# A nanobody against the transcriptional repressor SdpR

The starting design was a 123-residue nanobody modelled against the bacterial transcriptional repressor SdpR, which it met with all three CDR loops and part of its framework. The structures and binding effects described here were all computed by structure prediction, not measured in a laboratory.

Target sequence: MAMKSANPTYDVYTAIADPTRRALLLRLSHEGERNVSELLEPFSISQPAVSKHLRILREAGLVRSRKKGRVRLYAVEASKLQEVHDWVSHFEKYWDDKLGALGEYLDKQKNSKRKT

Starting nanobody: QVKLEESGGGSVQAGGSLRLSCAASGHTDSVLSMGWFRQVPGKEREGVARIFIYEGRTWYADSVRDRFTISQDNAKNTVYLQMNSLKLEDTAIYYCTLIKQIDDDSPDVYYVWGQGTQVTVSS

Predicted starting complex, target first:
């Protein structure tokens, strides 16, 4: 399946490519539910970027929203990030092979006389 | 449809105090936050303090932290900015603002701005 061109909705990889959108997800993860005003930069009076970013994240399924009274709250929805985790996991062998090699080296040190 | 009425500005000597008020009237449903920006002529507006109506949390610019306090009354339609230990560099036009949700299904917001009130700090 093409991640960027064959689907009218945003895919997860396109949505997280932008560093601002990654920062928004991390903020929501650490802080919990927030309304839009809480996500704005303090000195900025131009807000289309944050609203656009939240819309993209919601369309990609990475943010959910709910009403509480008259206010809409946004929260991270991390289930589709498992797709990213699964893809990245294919590269773990470069990390595990180094740890495995170190472990084999340490086992050889343990089985032979200590050097002192 | 939302109006902001500011008061409390004026002149004060350095080290003094002022208290600004901002009352919101009209359609105040879906107000997310209220706060203050300030502007020195010829420069861009900068954020000063903000209170987030939903949780009551506050934010302050580093330049005013520990000197200024934002608060709201029980009705939550009026906010106050207590400005203590005023410095020459605090001289500016102070604008009350609020941020309001445009509708229930969108992350879009808009600002409403007051007319501004002059604060002048002299030595």
């Amino acid at each position: 399946m093409a991640m960027k061109s064959a689907n009218p909705t945003y895919d997860v990889y396109t949505a997280i490519a932008d560093p601002t959108r990654r920062a928004l997800l991390l903020r929501l993860s650490h802080e919990g539910e927030r309304n839009v005003s809480e996500l704005l930069e303090p000195f900025s009076i131009s807000q289309p970027a944050v609203s656009k970013h939240l819309r993209i994240l919601r369309e990609a399924g990475l943010v959910r929203s709910r009403k509480k009274g008259r206010v809409r709250l946004y929260a991270v929805e991390a289930s589709k990030l498992q797709e990213v985790h699964d893809w990245v996991s294919h590269f773990e062998k470069y990390w595990d092979d180094k740890l495995g090699a170190l472990g084999e080296y340490l086992d050889k040190q343990k089985n032979s006389k200590r050097k002192t | 449809q939302v109006k902001l009425e500011e008061s409390g500005g004026g002149s004060v000597q350095a080290g003094g105090s002022l208290r600004l008020s901002c009352a919101a009237s009209g359609h105040t449903d879906s107000v997310l936050s209220m706060g203050w920006f300030r502007q020195v002529p010829g420069k861009e507006r900068e954020g000063v303090a903000r209170i987030f109506i939903y949780e009551g949390r506050t934010w302050y610019a580093d330049s005013v932290r520990d000197r200024f306090t934002i608060s709201q009354d029980n009705a939550k339609n009026t906010v106050y900015l207590q400005m203590n230990s005023l410095k020459l560099e605090d001289t500016a036009i102070y604008y009350c603002t609020l941020i309001k949700q445009i509708d229930d299904d969108s992350p879009d917001v808009y600002y409403v701005w007051g007319q501004g009130t002059q604060v002048t700090v002299s030595s």

Numbering is sequential along each chain and follows no antibody scheme. CDR1 lay against the target's N35, S37, R70 and V71, while CDR2 faced its R34, E38 and P42. CDR3 set acidic side chains against target K67, R72 and R55, and framework residues F37 and W113 covered target I45. Each mutant was made from, and compared with, the best design so far, called the parent.

## CDR1, CDR3 and the surroundings of target S37

The first mutant combined L to S at position 32 with P to N at position 107. The leucine had rested on target N35, S37 and V71, and the proline on target S51, L54, R55 and Y74. Predicted affinity fell sharply, and no reliable pose emerged. Polar side chains probably replaced this nonpolar packing poorly, though neither edit could be blamed alone.

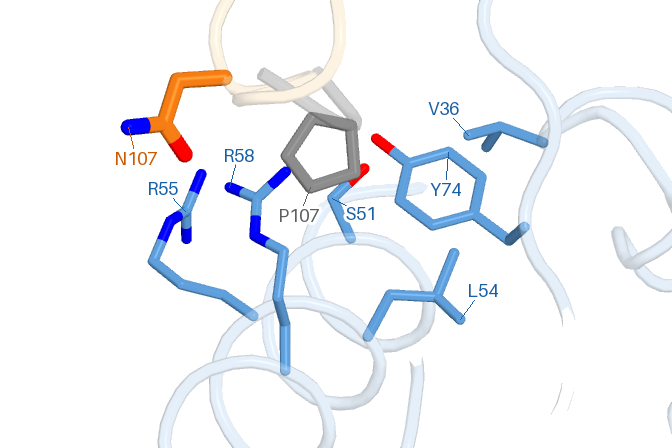
P to N at position 107, overlaid on the parent's pose, with the old side chain gray, the new one orange, and target residues including S51, L54, R55 and Y74 blue. Here and below, any dashes link polar atoms that lie close in one sampled model; the discussion ignores those that don't recur across predictions.

S to Y at position 30 replaced a serine that only grazed target R70. Computed binding was about the same, and the parent was kept. The tyrosine lay against target K67 and R70 and hydrogen-bonded to both, but binder D29 lost its packing on R70 and binder Q101 its bond to that residue's backbone. Gains and losses may have cancelled.

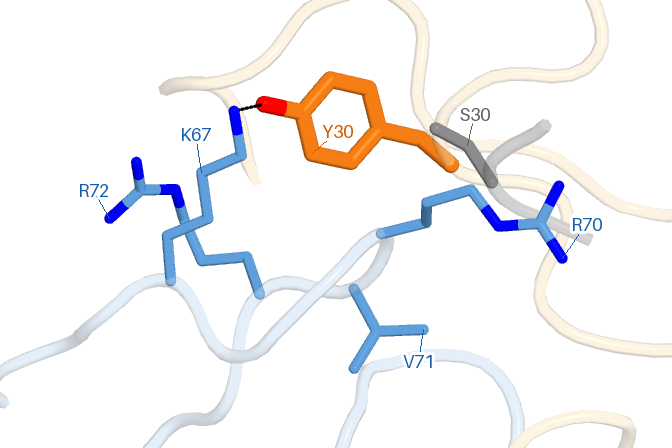
S to Y at position 30, with target K67, R70, V71 and R72.

I to T at position 53 altered a CDR2 residue with no steady target contact. Predicted affinity held level, and the edit was dropped. The threonine made no lasting contact either, and a hydrogen bond from binder S33 to target S37 disappeared without evident cost.

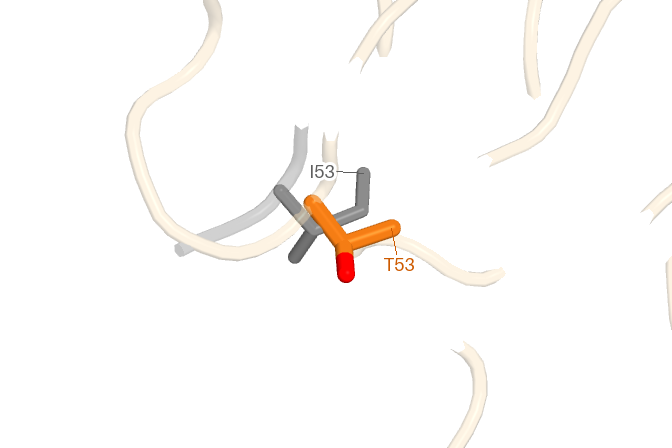
I to T at position 53, with no target residue near enough to draw.

The next mutant paired D to F at position 29 with L to V at position 32. The aspartate had formed a salt bridge with target R70, and the leucine had touched target N35, S37 and V71. The modelled interface deteriorated badly, and the nanobody could not be placed with confidence. The bulky ring, the valine's shorter reach or both may have been responsible.

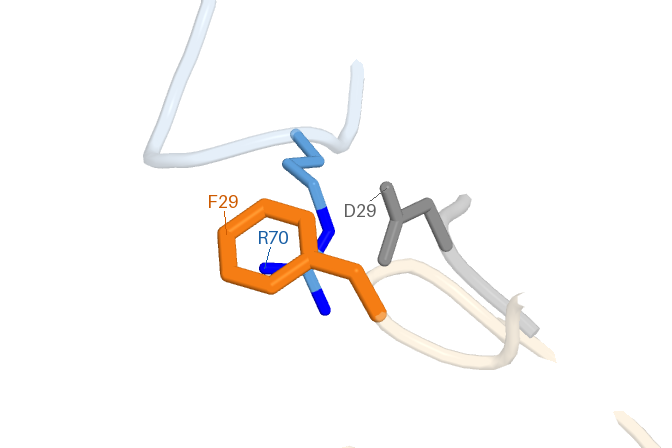
D to F at position 29, overlaid on the parent's pose beside target R70.

I to E at position 99 came with D to N at position 105. The isoleucine had leaned on target S37, and the aspartate had paired with target R72 while its backbone bonded to target R58. Computed binding went down steeply, leaving no trustworthy pose. Burying a carboxylate and neutralizing a salt bridge can each be costly, and this mutant did not separate them.

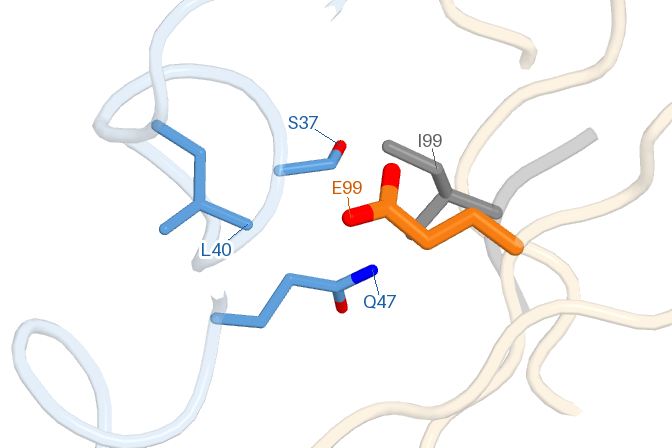
I to E at position 99, with target S37, L40 and Q47.

Another mutant joined S to R at position 33 with I to Y at position 99. Both old residues had met target S37, the serine by a hydrogen bond and the isoleucine by packing. Predicted affinity was far lower, and the starting design remained the parent. There was no dependable pose to inspect, but the larger side chains plausibly overcrowded this spot.

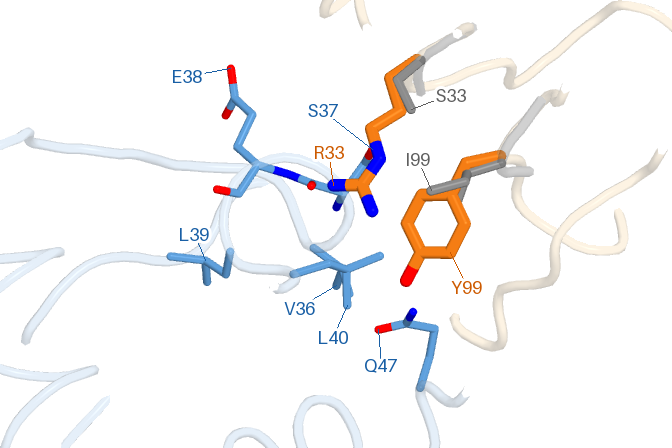
S to R at position 33 and I to Y at position 99, overlaid on the parent's pose near target S37, E38, L40 and Q47.

## CDR2 and the target stretch from E33 to F43

F to E at position 52 replaced a ring that had lain on target S37 and E38. Predicted affinity rose, and this mutant became the parent. The glutamate kept that packing and hydrogen-bonded to S37, while binder R50 settled on target P42 and bonded to the backbone of S37 and P42. Binder S33 lost its bond to S37, and binder R57 its salt bridge to E38. An acid beside target E38 would normally be unfavorable, so the new hydrogen bonds probably supplied the gain.

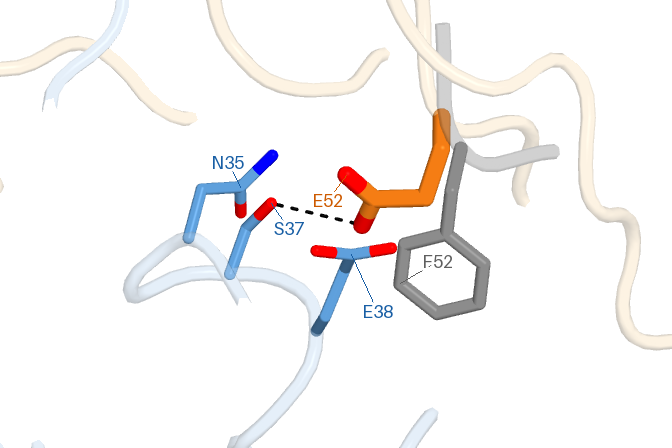
F to E at position 52, with target N35, S37 and E38.

E to R at position 55 was made together with I to V at position 102. The glutamate had sat near the like-charged target E38, whereas the isoleucine had no stable contact. The modelled interface improved, and both edits were carried forward. Binder R55 formed a salt bridge with E38, bonded to the backbone of target E33 and lay along target R34 despite their shared charge. The valine stayed clear of the target, so relief of the repulsion between acids seemed the likelier cause, although neither edit was tested alone.

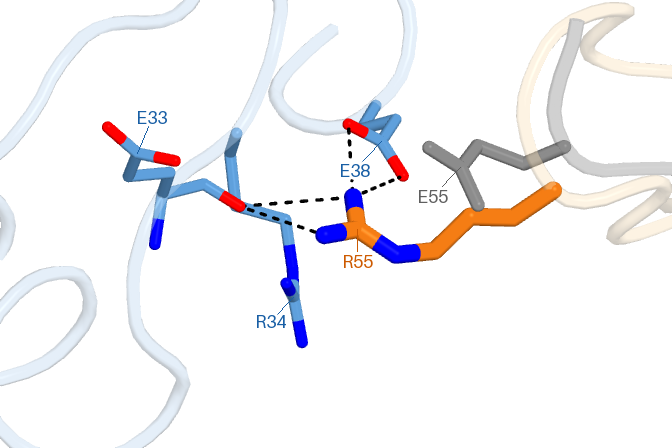
E to R at position 55, with target E33, R34 and E38.

E to Y at position 52 replaced a glutamate that by now bonded to target N35 and touched target E38. Computed binding barely moved, and the glutamate was retained. The tyrosine covered target S37 and E38. Binder S33 regained its hydrogen bond to S37 while binder L32 and R50 lost theirs, which suggested an even trade.

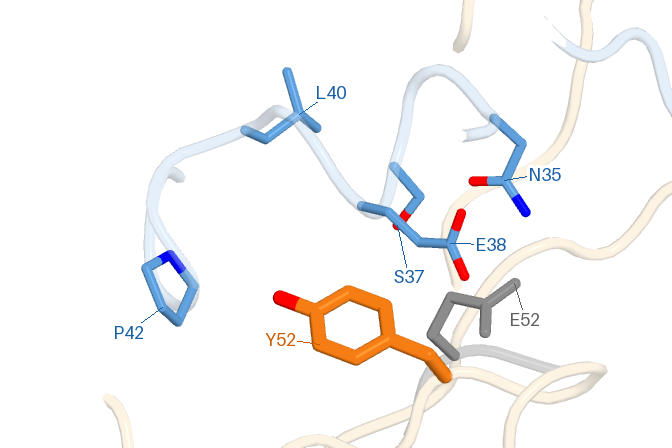
E to Y at position 52, with target N35, S37, E38, L40 and P42.

R to T at position 50 shortened a side chain that had bonded to the backbone of target S37 and P42 and rested against P42 and F43. The edit was predicted to impair binding severely. The threonine made no steady contact, and binder L32, E52 and I99 also lost interactions. The arginine's reach and its hydrogen-bond donors, well suited to backbone carbonyls, probably held this region together.

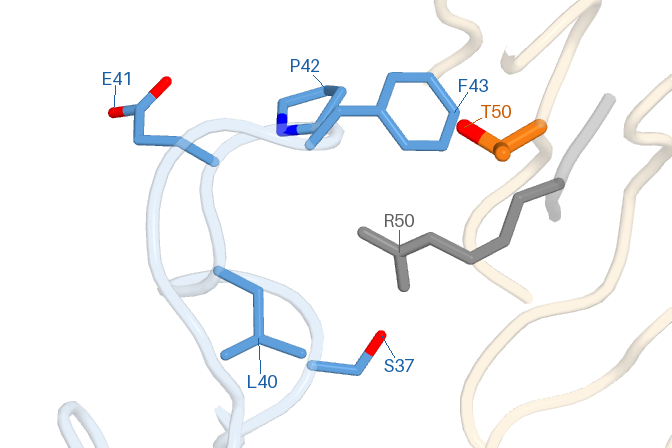
R to T at position 50, with target S37, L40, E41, P42 and F43.

## The end of CDR1 and the base of CDR3

S to K at position 33 changed a serine that only brushed target S37 in this parent. Predicted affinity fell a long way, and no convincing complex was found. Together with the earlier mutant carrying arginine here, this suggested that the site had no room for a long, positively charged side chain.

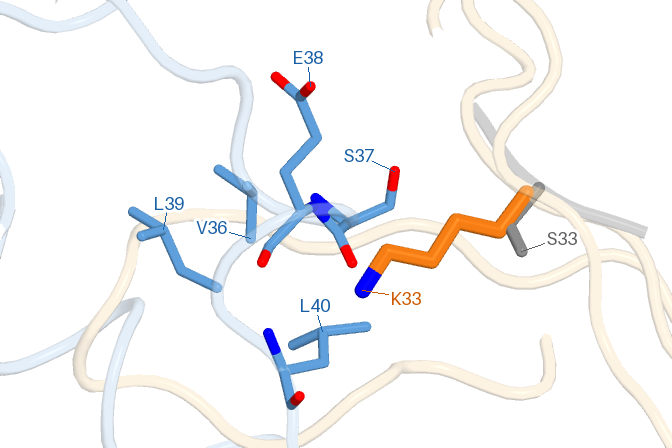
S to K at position 33, overlaid on the parent's pose near target V36, S37, E38 and L40.

L to F at position 32 replaced a leucine that touched target S37 and V71 and bonded to S37 through its backbone. Computed binding went down heavily, and the pose became uncertain. Since phenylalanine is also hydrophobic, size or shape was the likely problem. The paired mutants with serine or valine here were also consistent with a site fitted to leucine.

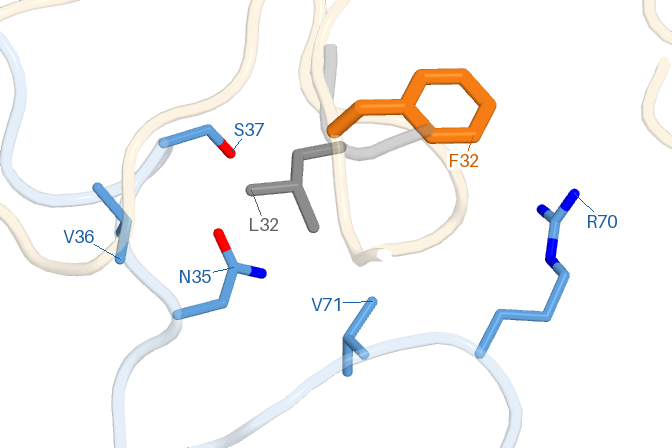
L to F at position 32, overlaid on the parent's pose near target N35, S37, R70 and V71.

K to V at position 100 changed a CDR3 residue with no lasting target contact. Predicted affinity was higher, and the mutant became the parent. The contacts did not explain this: the valine gained none, binder L32 lost its bond to target S37 and its packing on target V71, and binder V109 left target V36. A steadier loop or less positive charge near a basic target could have contributed.

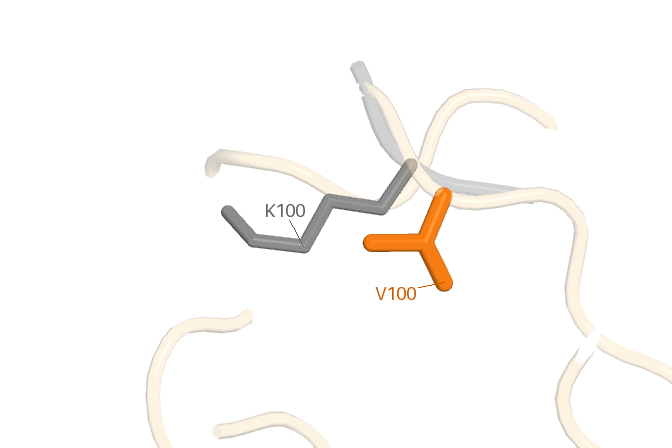
K to V at position 100, with no target residue within drawing range.

## CDR2 and CDR1 beside target E38 and the K67 to L73 segment

E to P at position 52 removed the glutamate that bonded to target N35 and lay against target E38. The modelled interface deteriorated markedly. The proline had no steady contact, binder Y54 shifted from target L73 to R70, and binder R55 no longer rested on target R34. Proline lacks a polar side chain and constrains the backbone, so it may have reshaped CDR2.

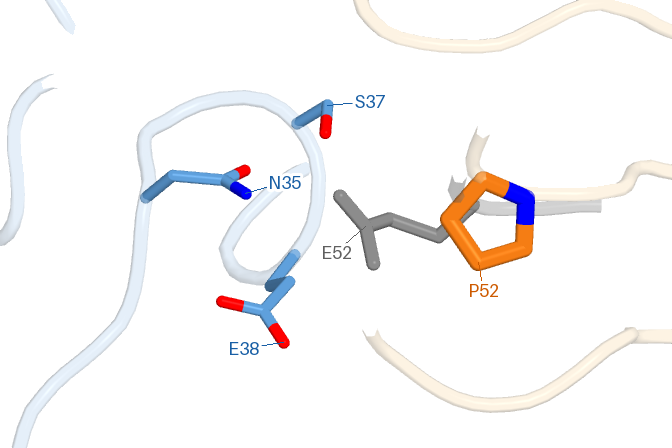
E to P at position 52, with target N35, S37 and E38.

E to H at position 52 replaced the same glutamate beside target N35 and E38. Predicted affinity was much lower. The histidine hydrogen-bonded to target S37 and E41, but binder R50 lost its bonds to the backbone of target S37 and P42, and framework F37 came away from target F43. The new contacts apparently displaced more valuable ones. The tolerated tyrosine, by comparison, had spared the bond from R50 to P42.

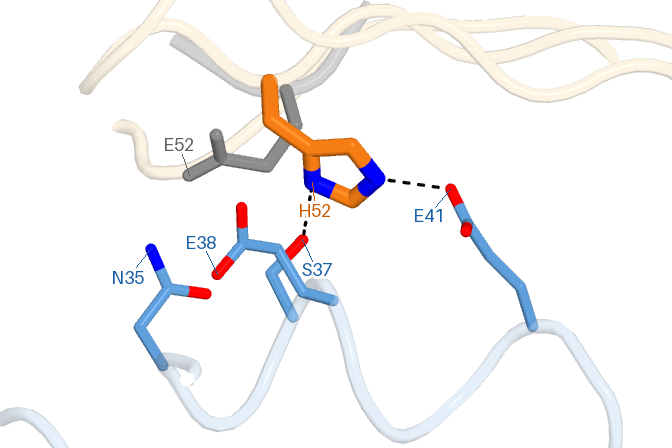
E to H at position 52, with target N35, S37, E38 and E41.

D to T at position 29 neutralized a residue that had packed against target R70 and formed a salt bridge with it. Computed binding was essentially unchanged, and the parent stood. The threonine kept the packing alone, so the charge pair seemed dispensable, perhaps because water competed for it.

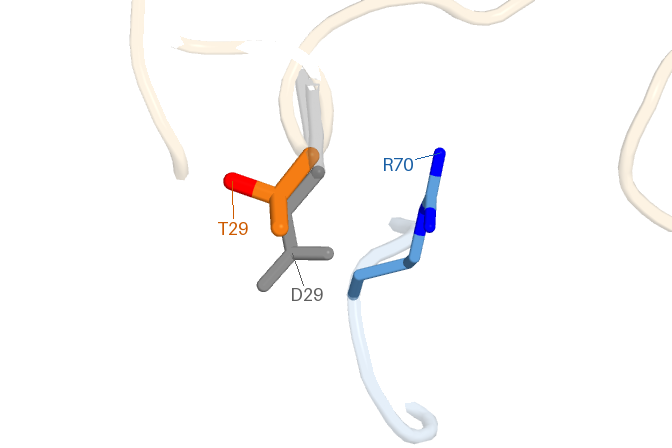
D to T at position 29, with target R70.

R to N at position 55 replaced the arginine that had contacted target E33 and R34 and paired with target E38. Predicted affinity stayed about level, and the arginine was kept. The asparagine hydrogen-bonded to E38, as did binder Y54, and binder E52 gained a bond to target S37. This supported the inference that avoiding a negative charge here mattered more than supplying a positive one.

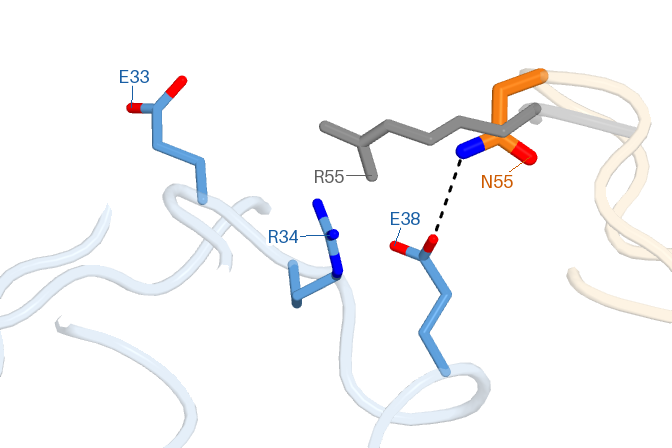
R to N at position 55, with target E33, R34 and E38.

Y to H at position 54 changed a tyrosine that had bonded to target K68 and lain over target V71 and L73. The modelled interface neither improved nor deteriorated appreciably, and the edit was not adopted. The histidine kept only the V71 contact. Binder L32 gained packing on target N35 and V71, and binder S33 bonded to target S37, which may have offset losses here and at binder R55 and D105.

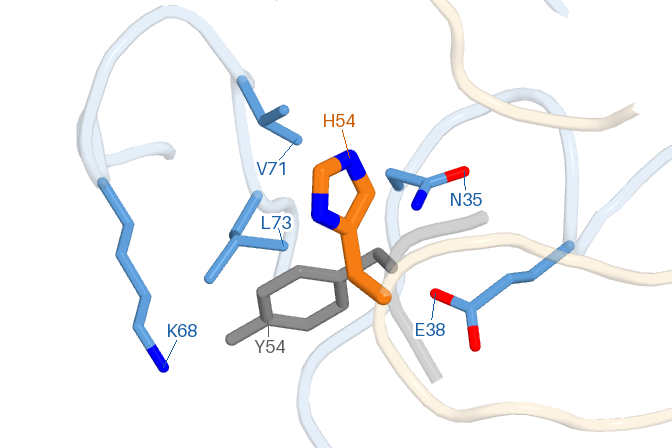
Y to H at position 54, with target N35, E38, K68, V71 and L73.

## The whole interface

The best design carried F to E at position 52, E to R at position 55, K to V at position 100 and I to V at position 102. Its predicted affinity was far higher than that of the starting design, and its interface was modelled with confidence.

Final nanobody: QVKLEESGGGSVQAGGSLRLSCAASGHTDSVLSMGWFRQVPGKEREGVARIEIYRGRTWYADSVRDRFTISQDNAKNTVYLQMNSLKLEDTAIYYCTLIVQVDDDSPDVYYVWGQGTQVTVSS

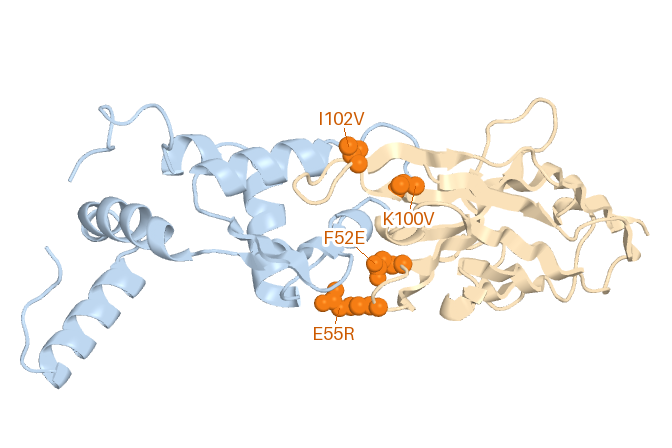
The whole final complex, with the target pale blue, the binder pale orange and the side chains that differ from the start as orange spheres.

The predictions favored a long hydrogen-bond donor, arginine, at binder position 50, reaching the backbone of target S37 and P42. Position 52 accepted glutamate or tyrosine but not proline or histidine, and position 55, facing target E38, suited a basic or neutral polar residue. Valine was preferred to lysine at position 100, while positions 29, 30, 53 and 54 each tolerated a substitution.

In CDR3, the favored design kept acidic D104, D105 and D108 against target K67, R72 and R55, nonpolar I99 on target L40, and P107 against target S51, L54 and Y74. Its framework aromatics F37 and W113 covered target I45. None of these was edited alone, so their individual worth remained an inference. What the predictions most clearly disfavored was added bulk at binder L32 or S33, beside target S37, and any edit that stripped position 50 of its hold on the target backbone.